Mutating a minibinder against a Halovivax DUF7344 protein

The binder covered a largely helical surface of the DUF7344 domain-containing protein from Halovivax, where a helix near the N terminus met the C-terminal helix. The patch was hydrophobic in the middle and charged around its rim.

Target sequence: MPETVVDGDGSTVWRLLGEPRRHHVLRHLDDTGETTTADLSRAITEYCDGDDEQVRLALRHVDVPKLADADVLEYDPERDRIEPTPRVETLCAVLDAVDERLE

Starting binder, 93 residues: SPEEERKVEELVKLFIEAAKAYRKYYATGEGAEEAKRALERAADMAIELARFIGVDPREFALRVLLNGLWPTLFEGKDPEEVGREVKAFAMSQ

Binder helices 2 and 3 lay across this patch, with helices 1 and 4 at its edges. Nothing was measured: the structures were predicted, and each effect on binding was a computational judgment of the modelled interface. Every step mutated the template, meaning the best design up to that point. Target residues are labelled as such, and all others belong to the binder.

Step 1. I47W, L73N and E85V changed an isoleucine resting against target Leu102, a leucine grazing target Thr90 and a glutamate on target Val5. Predicted affinity was lower. Trp47 reached target Arg101 as well as Leu102, while Glu40 lost its salt bridge and other contacts to that arginine, suggesting that the indole crowded this corner.

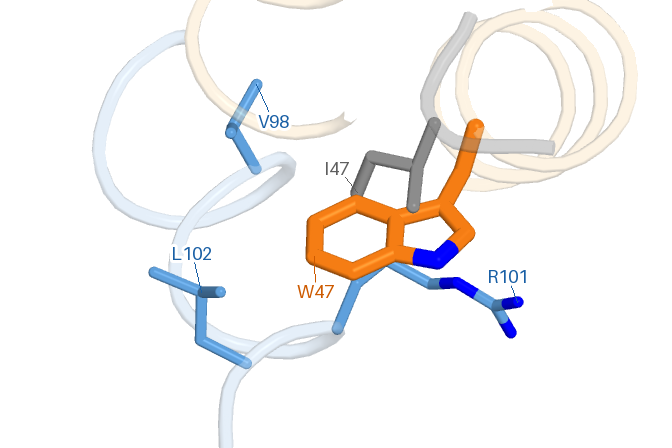
I47W beside target Val98, Arg101 and Leu102, with the old side chain gray, the new one orange and target residues blue. The close-ups each come from a single predicted structure, whose polar contacts are dashed; the text goes by what most predictions agree on, which may be fewer bonds.

Step 2. L39A shortened a leucine spanning target Ala93, Val94 and Ala97, and F74L replaced a ring lying on target Arg87 and Thr90. The result was a predicted loss. Ala39 only brushed target Ala97, and Leu74 kept just target Arg87. Reduced hydrophobic burial at either site could have been responsible.

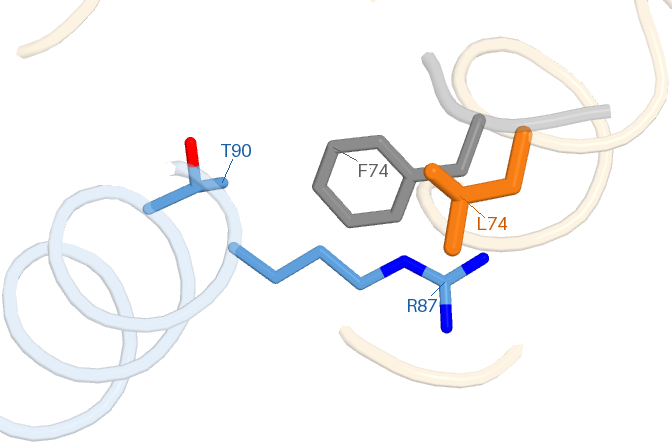
F74L with target Arg87 and Thr90.

Step 3. Y25K replaced a tyrosine hydrogen-bonded to target Glu89, alongside A18L and A90I, both off the interface. Predicted affinity was about the same. Lys25 formed a salt bridge with that glutamate, perhaps an even trade of polar interactions.

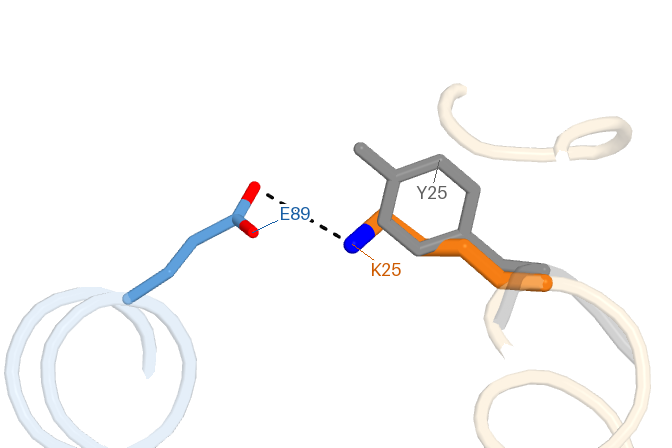
Y25K with target Glu89.

Step 4. R63M altered an arginine lying against target Trp14, F74L again removed the ring from target Arg87 and Thr90, and V86S changed a valine skimming target Val6. A large predicted loss followed. Met63 still met target Trp14, but Leu62 lost that contact, Asn67 lost its hydrogen bond to the tryptophan's backbone, and Leu74 left target Thr90. Several disturbances may have added up.

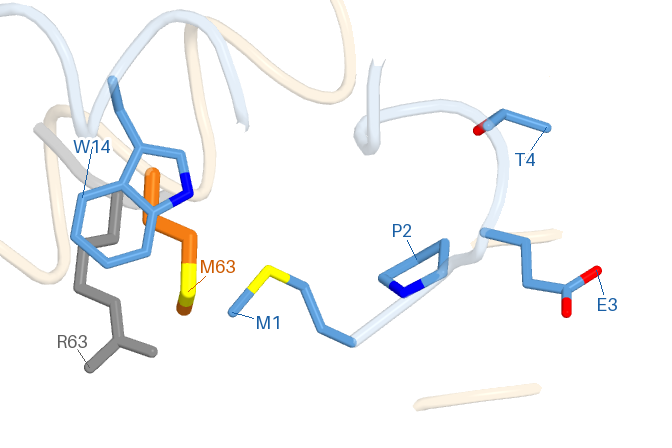
R63M with target Trp14 and the target's N-terminal residues.

Step 5. Y26Q replaced a tyrosine hydrogen-bonded to target Thr90, and L39V trimmed the leucine on target Ala93, Val94 and Ala97. Predicted affinity was higher, and this design replaced the start as the template. Gln26 made no lasting contact and Val39 kept only target Val94, but Tyr22 settled onto target Thr90 and Tyr25 against target Glu89. The smaller side chains may have let helix 1 seat better.

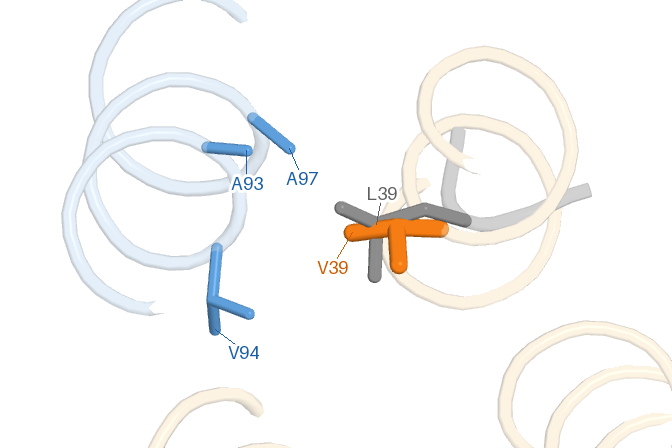
L39V with target Ala93, Val94 and Ala97.

Step 6. Y22I exchanged the ring now on target Thr90, together with E81K and F89E at positions lacking steady contacts. This design was expected to be a weaker binder. Ile22 hardly reached the threonine, and Tyr25 no longer leaned on target Glu89, so a short, branched side chain probably filled this edge less well.

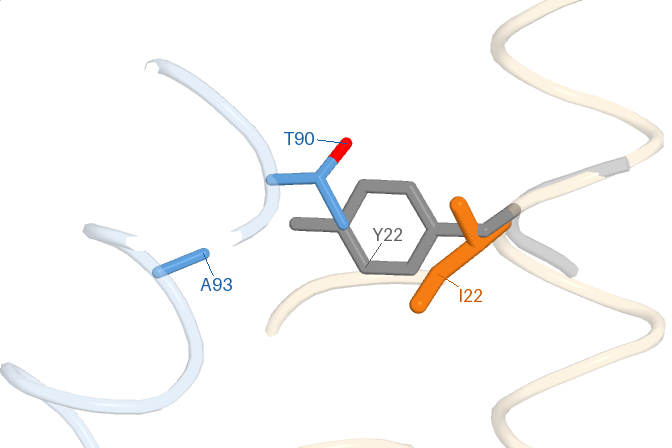
Y22I with target Thr90 and Ala93.

Step 7. A43Y enlarged an alanine tucked against target Ala97 and Val98, E85I changed the glutamate on target Val5, and F89M altered a noncontacting residue. Predicted affinity was much lower. Tyr43 extended over target Val98, Arg101 and Leu102, while Tyr25 left target Glu89 and Ile85 made no steady contact. The ring plausibly acted as a wedge between closely fitted helices.

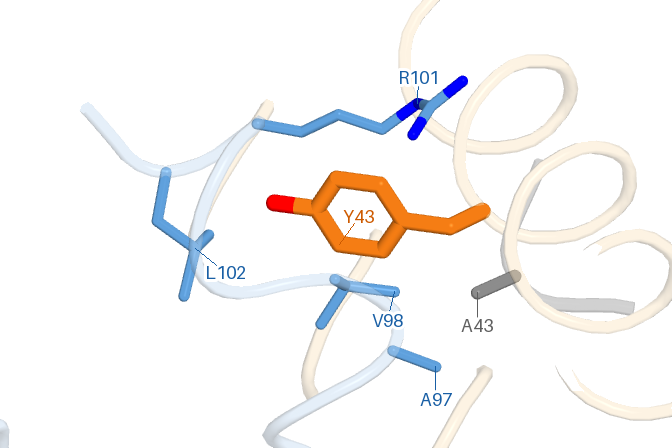
A43Y with target Ala97, Val98, Arg101 and Leu102.

Step 8. E40M, A61M and F74M replaced a glutamate salt-bridged to target Arg101, an alanine against target Val98 and the ring on target Arg87 and Leu91. The predicted loss was large. The binder could no longer be placed reliably, leaving no contacts to interpret, though crowding at position 61 was one possibility.

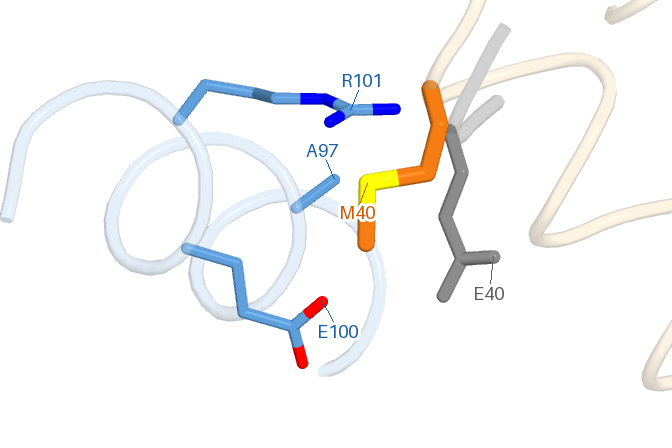
E40M with target Ala97, Glu100 and Arg101.

Step 9. A43S changed the alanine on target Ala97 and Val98, L66I the leucine among target Trp14, Leu17 and Val94, and E75R a glutamate without a partner. Predicted affinity came out lower. Ser43 kept its neighbours and Arg75 gained a salt bridge to target Asp9, but Ile66 traded target Leu17 and Val94 for Gly10 and Leu91. Poorer central packing, or a buried serine hydroxyl, may have outweighed the new ion pair.

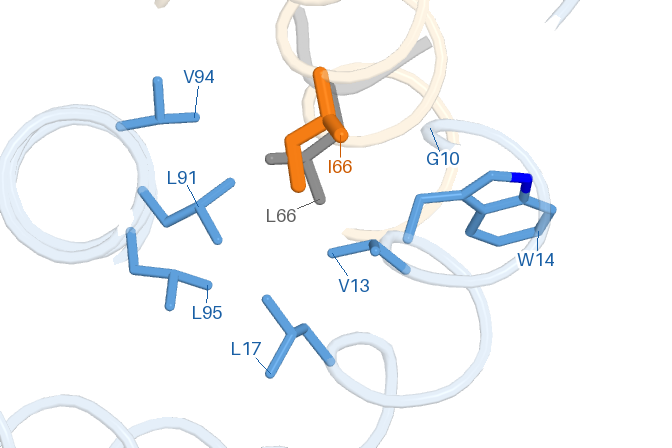
L66I amid target Gly10, Trp14, Leu17, Leu91 and Val94.

Step 10. L62P replaced a leucine on target Leu95 and Val98, and N67K an asparagine hydrogen-bonded to the backbone of target Trp14. The pair gave a predicted loss. The binder shifted, with Pro62 retaining only target Val98 and Lys67 pairing with target Asp7. Proline lacks a backbone amide hydrogen and may have distorted helix 3.

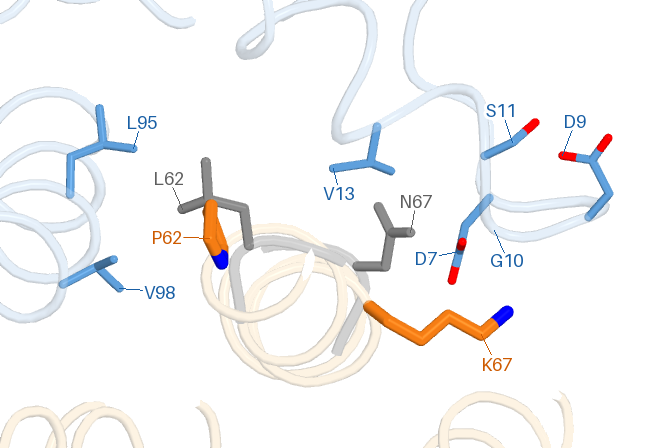
N67K and L62P with target Asp7, Gly10, Leu95 and Val98.

Step 11. E59K and R63H changed side chains lying against target Trp14, and L69Q a leucine just reaching target Val94. A far weaker binder was predicted. The binder moved, and Lys59, His63 and Leu66 were all out of contact with the tryptophan. Uncovering that large hydrophobic ring was a likely cost.

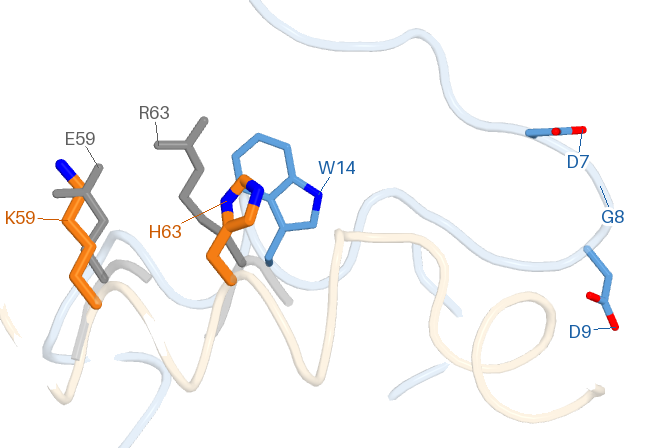
R63H and E59K with target Asp7, Gly8, Asp9 and Trp14.

Step 12. E40W replaced the glutamate paired with target Arg101 but close to target Glu100, P57Q a proline grazing target Leu102, and F74Y the ring on target Arg87 and Leu91. Predicted affinity was essentially unchanged. Trp40 lay on target Ala97 and Arg101, Gln57 met target Leu102, and Tyr74 kept only target Arg87. New packing and relief of charge repulsion may have offset the lost salt bridge.

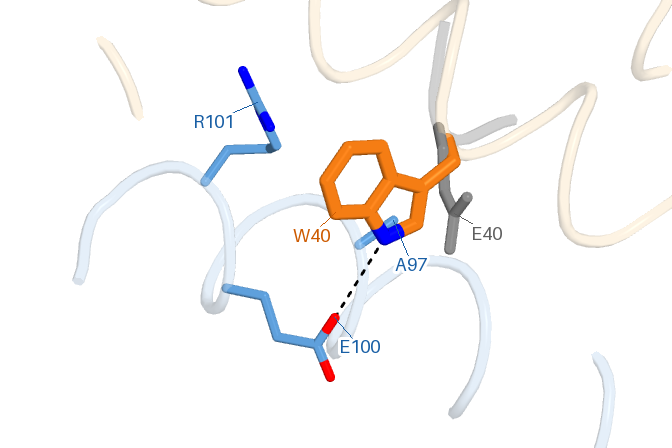
E40W with target Ala97, Glu100 and Arg101.

Step 13. P71L replaced a helix 3 proline resting on target Val5, with F52Y and E81K away from the interface. There was a predicted gain, and all three entered the template. Leu71 only skimmed target Val6, but Leu62 regained target Trp14, Arg58 recovered a hydrogen bond to target His23, and Leu66 exchanged target Trp14 for Leu91. Removing the proline may have relaxed the helix, although no mutation was tested alone.

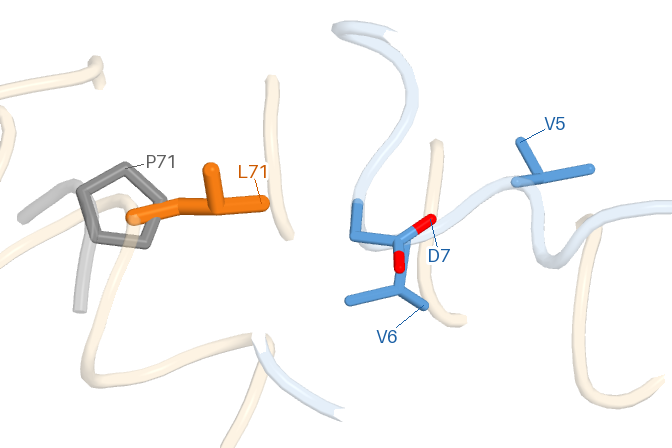
P71L with target Val5, Val6 and Asp7.

Step 14. W70I shrank a tryptophan nestled among target Val13, Leu16, Leu17, Ala70, Val72 and Leu91, while E85D and F89L changed residues on target Val5 and Val6, respectively. Predicted affinity was far lower. Ile70 reached only target Val13 and Leu91, Asp85 moved to target Thr4, and Leu89 lost contact. The underfilled pocket was the likeliest cause.

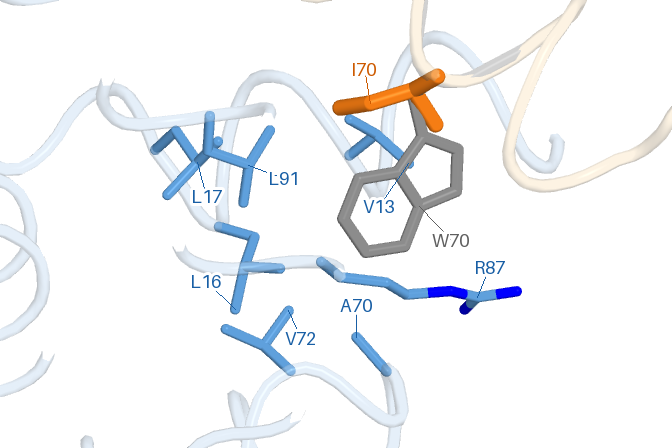
W70I amid target Val13, Leu16, Leu17, Ala70, Val72 and Leu91.

Step 15. Y22H and V39I altered the residues on target Thr90 and Val94, respectively. The design was expected to bind more weakly. His22 kept its contact and Ile39 added target Ala93, while Leu66 lost target Leu91. These modest changes did not clearly explain the result.

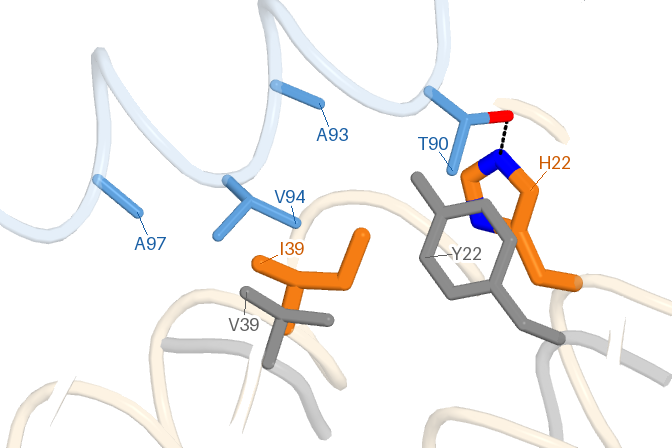
V39I and Y22H with target Thr90, Ala93, Val94 and Ala97.

Step 16. E59I and E85Q replaced glutamates lying against target Trp14 and Val5, respectively. Predicted affinity held roughly level, and the template stayed. Ile59 scarcely met the tryptophan, whereas Gln85 added a hydrogen bond to the valine's backbone. Neither negative charge appeared essential.

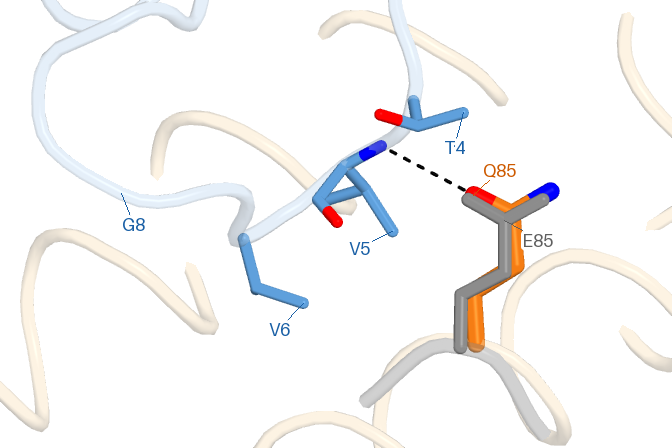
E85Q with target Thr4, Val5, Val6 and Gly8.

Step 17. N67T changed an asparagine now against target Val6, Val13 and Trp14, A88K a noncontacting alanine, and F89E a ring on target Val6. This was expected to be a stronger binder, and all three mutations were kept. Thr67 fitted against target Gly10, Val13 and Trp14, Leu62 added target Val94, and Lys88 and Glu89 made no steady contact. Threonine's methyl group may have suited this nonpolar spot, though its contribution was not isolated.

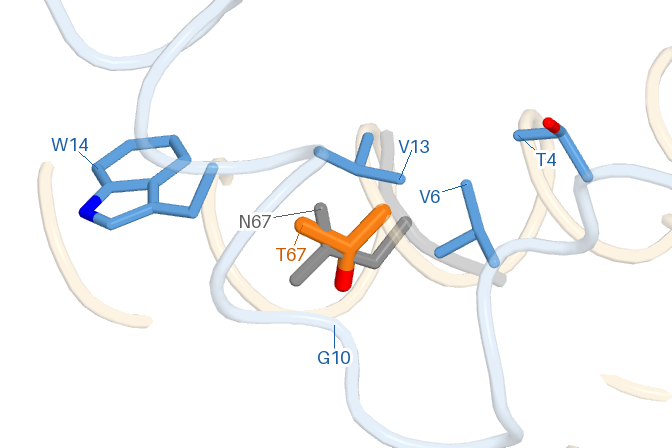
N67T with target Val6, Gly10, Val13 and Trp14.

The best design came from step 17 and carried Y26Q, L39V, F52Y, N67T, P71L, E81K, A88K and F89E. Its predicted affinity was much higher than that of the start.

Final binder: SPEEERKVEELVKLFIEAAKAYRKYQATGEGAEEAKRAVERAADMAIELARYIGVDPREFALRVLLTGLWLTLFEGKDPEKVGREVKKEAMSQ

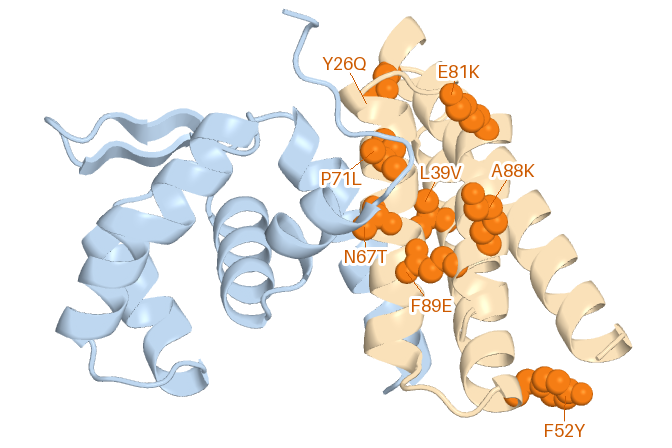
The final complex, with the target pale blue, the binder pale orange and side chains that differ from the start as orange spheres.

Because mutations always came in groups, the preferences of individual positions remained inferences. The predictions favored a hydrophobic face on helix 3: a large aromatic, Trp70, in the pocket around target Val13, Leu17 and Leu91, and leucines at 62, 65 and 66 around target Val94. They also favored covering target Trp14 with Leu62, Arg63 and a compact Thr67. Along the target's C-terminal helix, the preferred designs had valine at 39, small alanines at 43 and 61, isoleucine at 47, tyrosine at 22 and an aromatic ring at 74.

At the rim, Glu40 and Asp44 paired with target Arg101, and Arg58 with target Asp99, although positions 25, 40 and 59 tolerated different chemistry. The predictions disfavored designs with added bulk at 43, 47 or 61, smaller aliphatic residues at 70 or 74, or proline at 62. An extra peripheral salt bridge did not rescue designs whose central packing had been disturbed.